# Side-chain recognition between an antibody Fv and a hookworm protein

The target was an endonuclease/exonuclease/phosphatase domain-containing protein from Ancylostomatidae.

Target sequence: MMTICAFNARTLASEASIEDLMVQARKTRYDVIGLTETRRHRPLNATFDTGEELFLGTCDSRGVGGVGVLVNTNLAMNIDSFEQLTTRIGRLRLRRCGSMPALTVFVAYAPTSS

Starting Fv, numbered sequentially along each chain: VH: EVQLQQSGPVLVKPGASVKISCKASGYNINDYLMHWVRQSNGKSLEWIGRIFPEKDVISYKHNFKDKASLTVDKSSSTAYMELHSLTSEDSAVYYCARGNFGYWGQGTTLTVSS VL: QAVVTQESALTTSPGETVTLTCRSSTGAVRIGISNNWVQEKPDHLFTGLIAGTSPSKPGVPARFSGSLIGDKAALTITGAQTEDEAIYFCALKYGNYWVFGGGTKLTVL

Folding the sequences together gives this model.
């Protein structure tokens, strides 16, 4: 069974915020974590020494949004692609591996109107 | 201190099999990916495969799928790569590398000569 | 088969900023393509520097940074030092396997 979580990061612009994410993620049972409100102006790709892969897209010019994914080690070699379609929508494609079918995971951020 | 200590140089005849060891110290081998890479005469690096010991998940590059077999002995903190049906084309220096390629072993020279 | 291309050699001077690039034969190196940078010093002494845009381990000097520039992955050394003279390899992930570039020999004079 695959465990997919969603997490509103509020910001992943600093190395400290990414360290905090990883500490909490490693305490959690997960295969894929969708990340919203990452608020980065530059993209980030990280492969952690423990094998996790983190892909962070960018926010808009006002610093709003940003989406990403964190993929745990056991699925990281199944990653086909990650693409930020908009500052609010990301798409992760996982290839088939053994009994696991090919999957597409969308990460979407829908801000509250006010 | 993280260290990866590989077995010594090996000289064998074509058709033989060999097993190269990579002993990990300073961390729990079960928690990290282990990659294997070779460098042939003339400089290029070739990724062979990797193993995630916690899940016993292994991936190989296509052309090494029948050439290499990766294992880990958790009790001795040692990763192994067995190479089969050796030819002179397999002569190279072989390396283990942890996780995101941060830490590397010292290399094992394999010479296949008639 | 995917080919990863790097400059064969670059020369810089102490204190200067130099950028090494890493190109994929299959297209642009996008945000979702994992890229790593490894340093080889004499006598086959390999160590990781950068995984994506972050240091691959503690102790990597802050002058090393990773980025995406145009269609390529890039390693930037801001304020090069004489000890940075080495061969630098990039690796790109293609689904379930990695391909290394041919390496860039950096000379610091």
């Amino acid at each position: 069974m695959m465990t997919i979580c969603a997490f509103n990061a509020r910001t992943l612009a600093s190395e400290a915020s990414i360290e905090d994410l990883m500490v909490q993620a490693r305490k959690t049972r997960y295969d894929v974590i969708g990340l919203t409100e990452t608020r980065r102006h530059r993209p980030l790709n990280a492969t952690f020494d423990t094998g996790e892969e983190l892909f962070l897209g960018t926010c808009d010019s006002r610093g709003v949004g940003g989406v990403g994914v964190l993929v745990n080690t056991n699925l990281a070699m199944n990653i086909d692609s990650f693409e930020q379609l908009t500052t609010r929508i990301g798409r992760l494609r996982l290839r088939r591996c053994g009994s696991m079918p090919a999957l597409t995971v969308f990460v979407a951020y829908a801000p509250t109107s006010s | 201190e993280v260290q990866l200590q590989q077995s010594g140089p090996v000289l064998v005849k074509p058709g033989a099999s060999v097993k190269i060891s990579c002993k990990a110290s300073g961390y729990n081998i079960n928690d990290y990916l282990m990659h294997w890479v070779r460098q042939s005469n003339g400089k290029s690096l070739e990724w062979i495969g990797r193993i995630f010991p916690e899940k016993d998940v292994i991936s190989y590059k296509h052309n090494f799928k029948d050439k290499a077999s990766l294992t880990v002995d958790k009790s001795s903190s040692t990763a192994y790569m067995e190479l089969h049906s050796l030819t002179s084309e397999d002569s190279a220096v072989y390396y283990c590398a942890r996780g995101n390629f941060g830490y590397w072993g010292q290399g094992t020279t394999l010479t296949v000569s008639s | 088969q995917a080919v990863v291309t790097q400059e064969s050699a670059l020369t810089t001077s102490p204190g200067e900023t130099v950028t090494l690039t890493c190109r994929s034969s299959t297209g642009a190196v996008r945000i979702g393509i994992s890229n790593n940078w490894v340093q080889e010093k004499p006598d086959h002494l390999f160590t990781g520097l950068i995984a994506g845009t972050s240091p691959s381990k503690p102790g990597v000097p802050a002058r090393f940074s990773g980025s995406l520039i145009g269609d390529k992955a890039a390693l930037t050394i801001t304020g090069a030092q004489t000890e940075d003279e080495a061969i630098y390899f990039c690796a790109l992930k293609y689904g379930n396997y990695w391909v290394f570039g041919g390496g860039t020999k950096l000379t610091v004079l």

All structures and effects on binding described here were predicted by computer, and none was measured.

## The first loops of the heavy and light chains

The first variant put phenylalanine in place of heavy Leu33 and isoleucine in place of light Ala51. The leucine had rested against target Gly51 and Thr73, while the framework alanine had grazed target Asn45, Ala46 and Thr47. Predicted binding was weaker than for the starting design, which was kept. The model gave no reliable placement, so crowding by either larger side chain remained a conjecture.

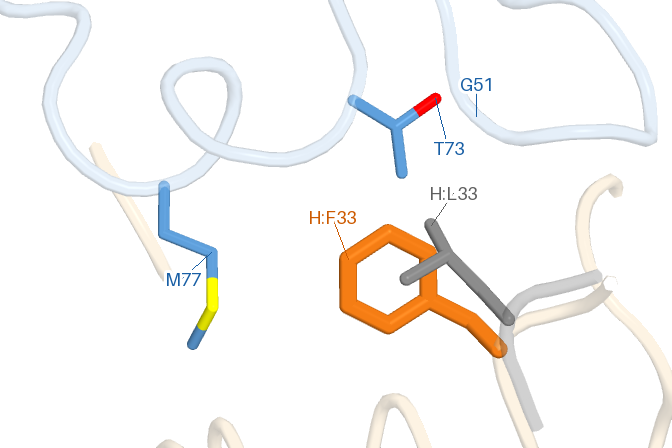
Phenylalanine (orange) in place of heavy Leu33 (gray), with target Gly51, Thr73 and Met77 (blue). These views use one predicted model apiece and draw its polar contacts as dashes; the text counts only contacts that most of the models share.

Next came leucine in place of light Ile31, a CDR-L1 residue that had touched target Pro43 and Leu56 and hydrogen-bonded through its backbone to target Asn45. Computed binding went up, and this became the running best. The leucine lay against target Phe55, Leu56 and Phe82, while the backbones of light Arg30 and Gly32 took up bonding to target Asn45. Moving the side-chain branch farther from the backbone probably gave a better fit to this hydrophobic patch.

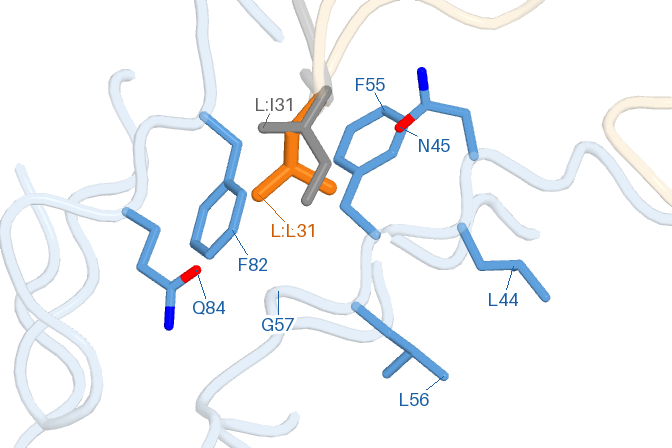
Leucine in place of light Ile31, with target Asn45, Phe55, Leu56 and Phe82.

Phenylalanine in place of light Gly32 was paired with serine in place of light Ala51. The glycine backbone had bonded to target Asn45, and the alanine had brushed target Thr47. The pair was predicted to weaken binding greatly. No dependable complex emerged, though a bulky ring may have disturbed a loop shape that glycine allowed.

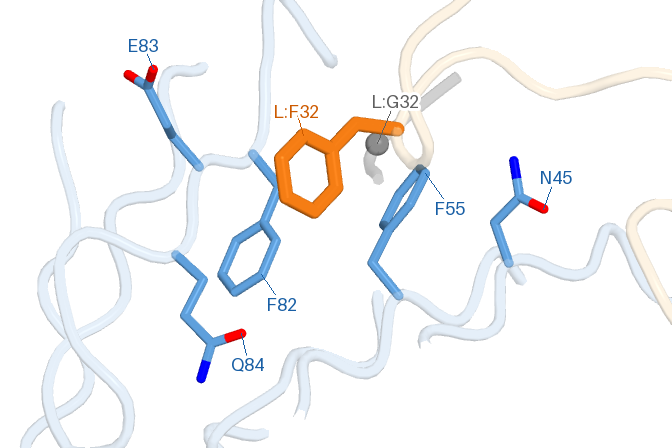
Phenylalanine in place of light Gly32, with target Asn45, Phe55 and Phe82.

## The heavy chain at target Asp49 and Thr73

Another variant carried isoleucine in place of heavy Asn100 and tyrosine in place of light Asn35. The former asparagine, in CDR-H3, had met target Asp49 through packing and a backbone hydrogen bond, and the latter had just reached target Asn45. Computed binding went down. The isoleucine contacted target Thr47, Phe48 and Asp49 and kept the backbone bond, and the tyrosine leaned on target Asn45, but heavy Leu33 lost target Thr73. The added packing may not have repaid the loss of a small polar amide at either site.

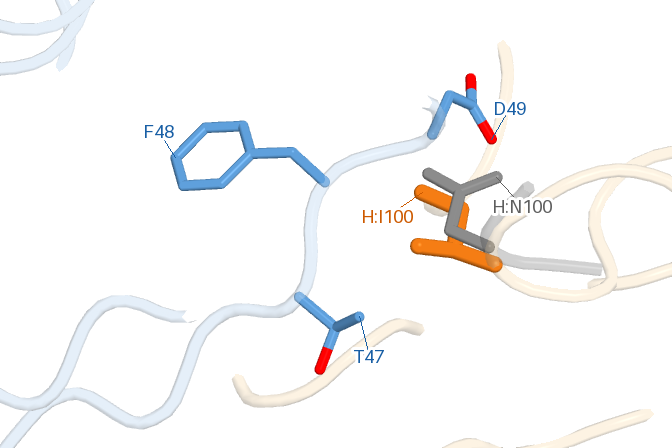
Isoleucine in place of heavy Asn100, with target Thr47, Phe48 and Asp49.

Asparagine in place of heavy Leu33 was tried with tyrosine in place of heavy Phe52, in CDR-H2. Both old residues had touched target Thr73, and the leucine also target Gly51. This variant was expected to be a stronger binder and became the running best. The tyrosine kept its predecessor's contact, the asparagine only skimmed the target, and packing was lost between heavy Ser59 and target Met77 and between light Lys93 and target Glu53. These contacts did not explain the gain, and neither substitution could be credited alone.

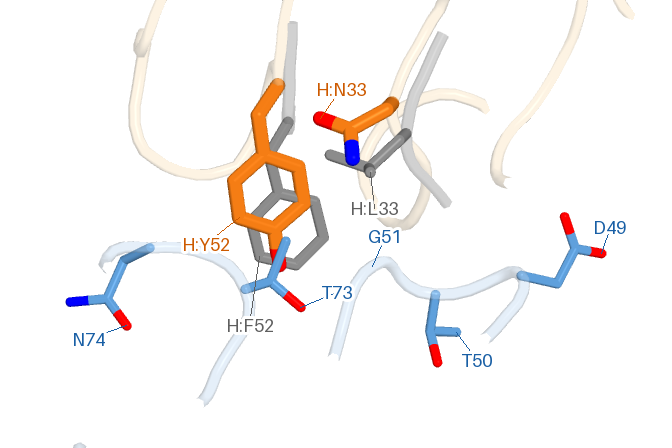
Asparagine in place of heavy Leu33 and tyrosine in place of heavy Phe52, with target Gly51, Thr73 and Asn74.

## The hydrophobic patch and the target segment from Asn45 to Thr50

Isoleucine in place of light Leu31 was combined with lysine in place of light Tyr97, in CDR-L3. The leucine by now lay among target Pro43, Phe55, Leu56, Gly57 and Phe82, whereas the tyrosine had scarcely met target Met77. Predicted binding was weaker. The isoleucine missed target Gly57, and the lysine found no lasting partner. Target Met77 exchanged contact with heavy Trp47 and light Lys93 for heavy Val57. The result agreed with the earlier preference for leucine, although the new lysine may have contributed.

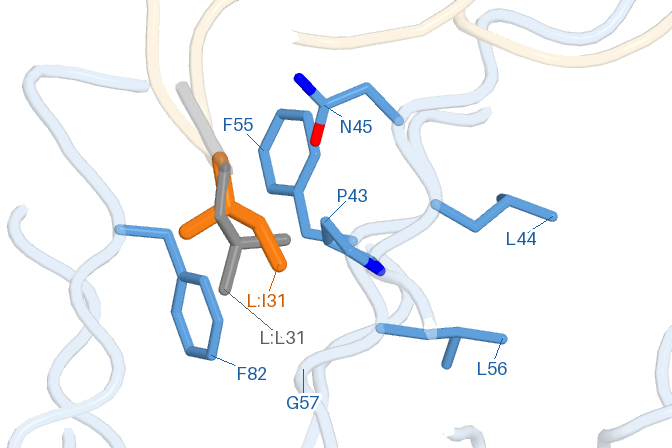
Isoleucine in place of light Leu31, with target Pro43, Phe55, Leu56, Gly57 and Phe82.

The next substitutions were leucine in place of heavy Tyr32 and arginine in place of light Gly52. The CDR-H1 tyrosine had lain against target Asp49 and Thr50, and the CDR-L2 glycine had lightly touched target Asn45 and Ala46. By the model, the variant was far less likely to bind. Its placement was uncertain, and either the lost aromatic surface or a lack of room for arginine could have been responsible.

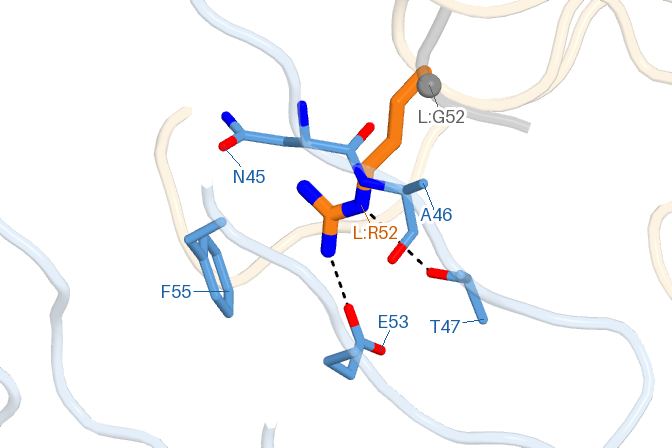
Arginine in place of light Gly52, with target Asn45, Ala46, Thr47 and Glu53.

Leucine in place of heavy Asn100 was tested alone. In the running best, the asparagine contacted target Thr47, Phe48 and Asp49, with a backbone hydrogen bond to the last. Computed binding fell sharply, and no trustworthy arrangement was found. Since the two side chains are similar in size and shape, the amide's polarity probably mattered.

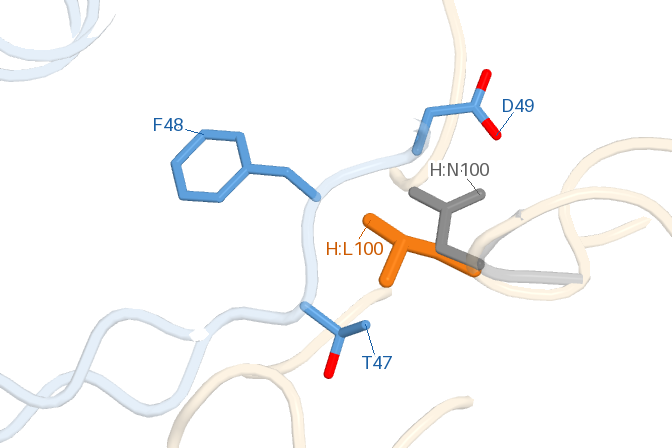
Leucine in place of heavy Asn100, laid onto the earlier design's pose, with target Thr47, Phe48 and Asp49.

Aspartate in place of heavy Arg98 came with asparagine in place of light Tyr97. The CDR-H3 arginine had formed a salt bridge with target Asp49, while the tyrosine had grazed target Met77. The variant was expected to be a much weaker binder. Its contacts could not be assigned, but the charge reversal was the likelier cause, as it would set one carboxylate against another.

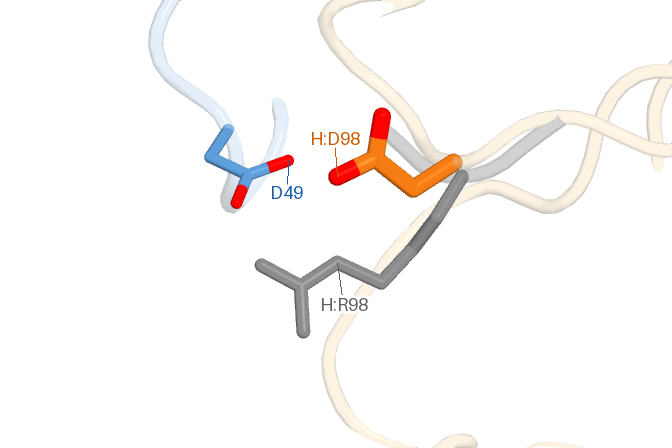
Aspartate in place of heavy Arg98, laid onto the earlier design's pose, with target Asp49.

Methionine in place of heavy Tyr52 accompanied serine in place of light Leu31. The tyrosine had rested on target Thr73, and the leucine had covered the patch around target Phe55 and Phe82. Predicted binding was far weaker. The methionine retained target Thr73, but the serine gave up the patch for a hydrogen bond to target Glu83. Light Gly32 and Ile33 lost their backbone bonds to target Asn45, and heavy Trp47 left target Met77. The leucine had plausibly anchored its loop, though the variant did not isolate that effect.

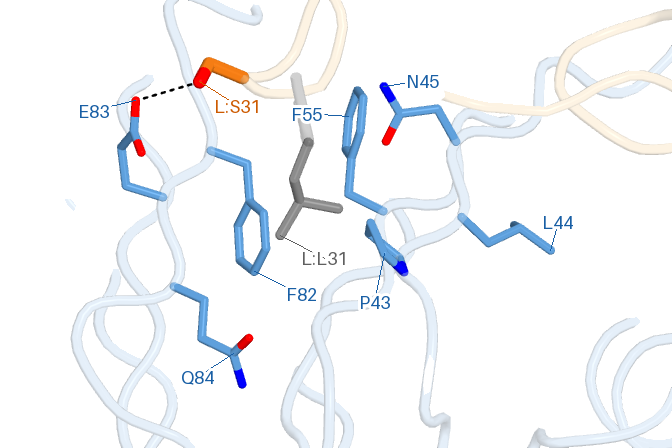
Serine in place of light Leu31, with target Asn45, Phe55, Phe82 and Glu83.

Methionine in place of light Gly32, whose backbone had bonded to target Asn45, was then the only change. It was predicted to weaken binding greatly. The methionine hardly reached that residue, and light Arg30 also lost its bond to it. Heavy Asn100 parted from target Thr47 and Phe48, while heavy Tyr52 gained target Asn74. Together with the phenylalanine variant, this suggested that the loop needed glycine's small size or backbone freedom.

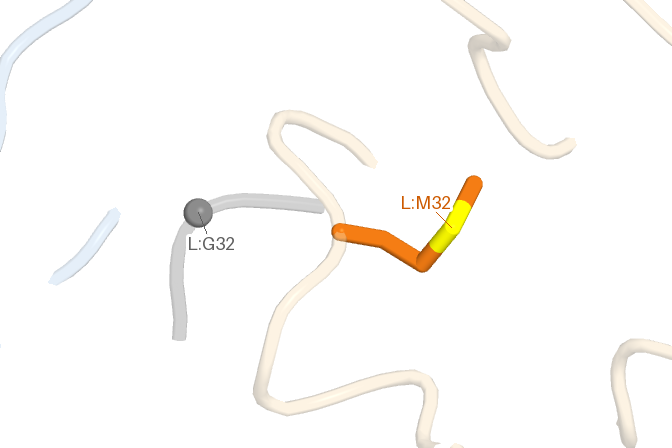
Methionine in place of light Gly32, with the old binder laid onto the new pose.

## CDR-L2 and CDR-H3 along the target strand

Methionine in place of light Ser54 was joined by tyrosine in place of light Trp98. The old residues had made only glancing contact, with target Leu44 and Thr47 respectively. Computed binding went up, and both substitutions entered the running best. The methionine nestled against target Ile18, Leu44 and Ala46, while the tyrosine merely brushed target Glu53. A flexible nonpolar chain reaching a further hydrophobic patch was the likeliest explanation, although neither change was tested alone.

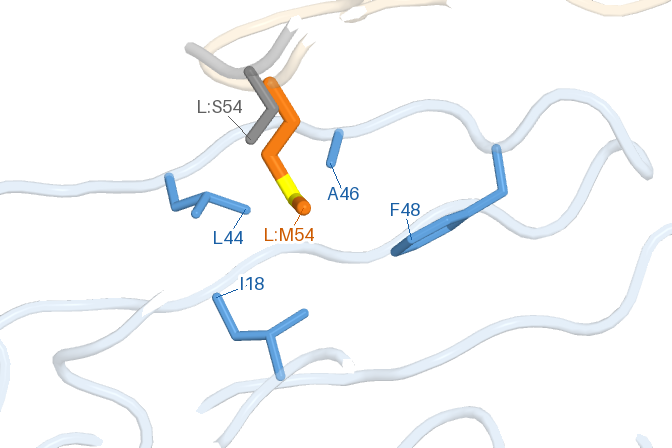
Methionine in place of light Ser54, with target Ile18, Leu44, Ala46 and Phe48.

Leucine in place of heavy Tyr32 returned, now with lysine in place of light Thr53. The tyrosine had covered target Asp49 and Thr50, and the threonine had shared a backbone-to-backbone hydrogen bond with target Asn45. By the model, this variant was much less likely to bind, and its position was unresolved. Both variants lacking the tyrosine had fared poorly, which suggested a role for its ring without excluding the accompanying changes.

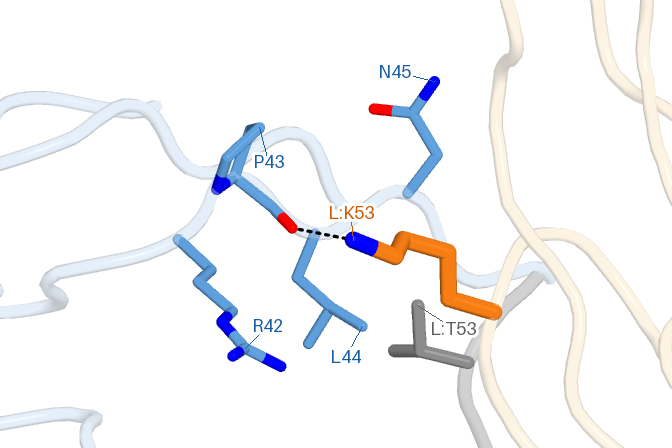
Lysine in place of light Thr53, with target Arg42, Pro43, Leu44 and Asn45.

Isoleucine in place of heavy Asn100 was next examined by itself. Here the asparagine had contacted target Thr47, Phe48 and Asp49 and hydrogen-bonded to the backbone of target Thr47. Predicted binding was much weaker. The isoleucine lost that bond and target Phe48, though its backbone bonded to target Asp49. New contacts appeared in the light chain, but light Leu31 lost target Pro43 and Leu56, and light Arg30 its bond to target Asn45. A nonpolar side chain again seemed ill suited beside the target's polar backbone.

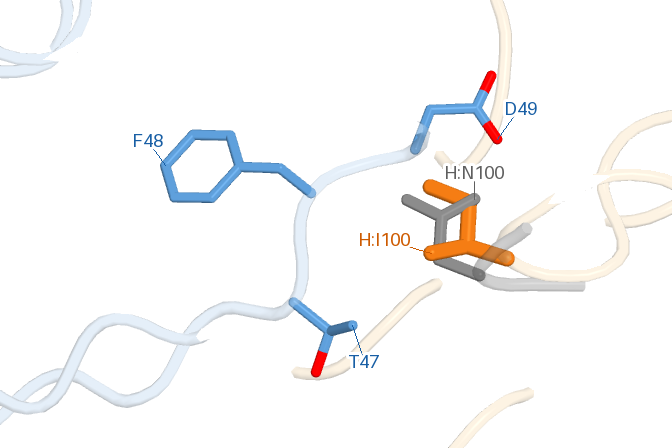
Isoleucine in place of heavy Asn100, with target Thr47, Phe48 and Asp49.

## The third loops and the target surface from Thr73 to Met77

Glutamine in place of heavy Asn33 was paired with asparagine in place of light Gly95. Both old residues had touched the target only faintly, the first at target Gly51 and Thr73, the second at target Met77, Ile79 and Arg95. Computed binding went down. The glutamine grazed only target Gly51, and the new asparagine leaned on target Arg95. Target Asn45 gained a hydrogen bond from light Thr53 but lost those to light Arg30 and Gly32, so an indirect shift in CDR-L1 may have been the cost.

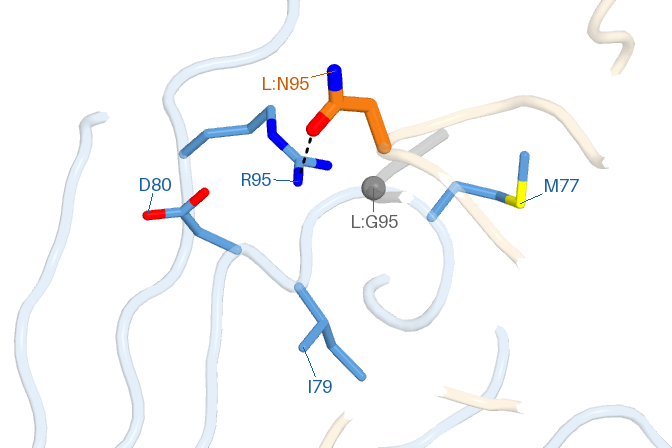
Asparagine in place of light Gly95, with target Met77, Ile79, Asp80 and Arg95.

Leucine in place of heavy Tyr52 was combined with glycine in place of heavy Asn100. The tyrosine had touched target Thr73 and Asn74, and the asparagine had lain along target Thr47 to Asp49, bonding to the threonine's backbone. The variant was expected to be a far weaker binder. No reliable complex was obtained, but removal of the amide fitted the earlier results at heavy position 100, and loss of the ring may have added to it.

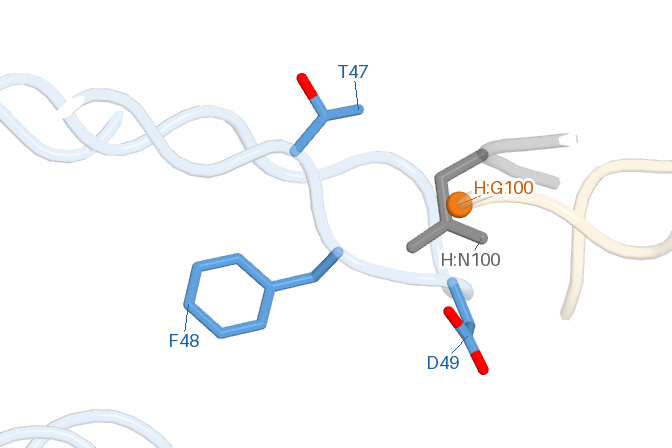
Glycine in place of heavy Asn100, with target Thr47, Phe48 and Asp49.

Arginine was introduced in place of both heavy Gly99 and light Lys93. The glycine had just reached target Asp49, while the lysine had formed a salt bridge with target Glu53 and a hydrogen bond to the backbone of target Ala76. Computed binding dropped steeply, and the model could not settle on a placement. Although positive charge should suit these acidic neighbours, either site may have lacked room for arginine.

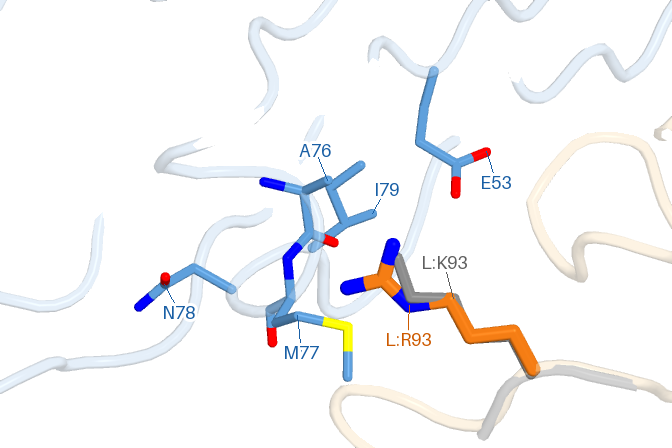
Arginine in place of light Lys93, laid onto the earlier design's pose, with target Glu53, Ala76 and Met77.

## The interface as a whole

The best design overall carried heavy Asn33 and Tyr52 with light Leu31, Met54 and Tyr98. Its predicted binding was far stronger than that of the starting Fv, and its interface was modelled with confidence.

Final sequence: VH: EVQLQQSGPVLVKPGASVKISCKASGYNINDYNMHWVRQSNGKSLEWIGRIYPEKDVISYKHNFKDKASLTVDKSSSTAYMELHSLTSEDSAVYYCARGNFGYWGQGTTLTVSS VL: QAVVTQESALTTSPGETVTLTCRSSTGAVRLGISNNWVQEKPDHLFTGLIAGTMPSKPGVPARFSGSLIGDKAALTITGAQTEDEAIYFCALKYGNYYVFGGGTKLTVL

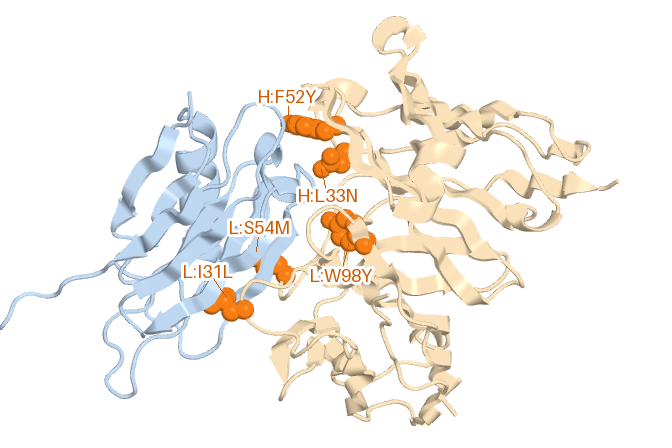
The whole final complex, with the target pale blue, the binder pale orange and the side chains that differ from the start as orange spheres.

The predictions favored a binder that followed the target strand around Asn45 with hydrogen bonds and covered the hydrophobic patches beside it. Leucine was the best residue tried at light position 31, against target Phe55, Leu56 and Phe82. Light Met54 appeared to suit target Ile18, Leu44 and Ala46, though its support came from a paired change, as did that for heavy Tyr52 and Asn33 near target Thr73. The backbones of light Arg30, Gly32, Ile33 and Thr53 held target Asn45.

At the polar sites, the predictions most clearly favored the amide of heavy Asn100 beside target Thr47. Paired changes also argued for keeping the positive charge of heavy Arg98 and the ring of heavy Tyr32 at target Asp49, and light Lys93 at target Glu53. The model disfavored nonpolar replacements for heavy Asn100 and bulk in place of light Gly32. Less directly, it disfavored a small polar residue at light position 31, negative charge facing target Asp49, and larger side chains in place of light Ala51, light Gly52 or heavy Gly99.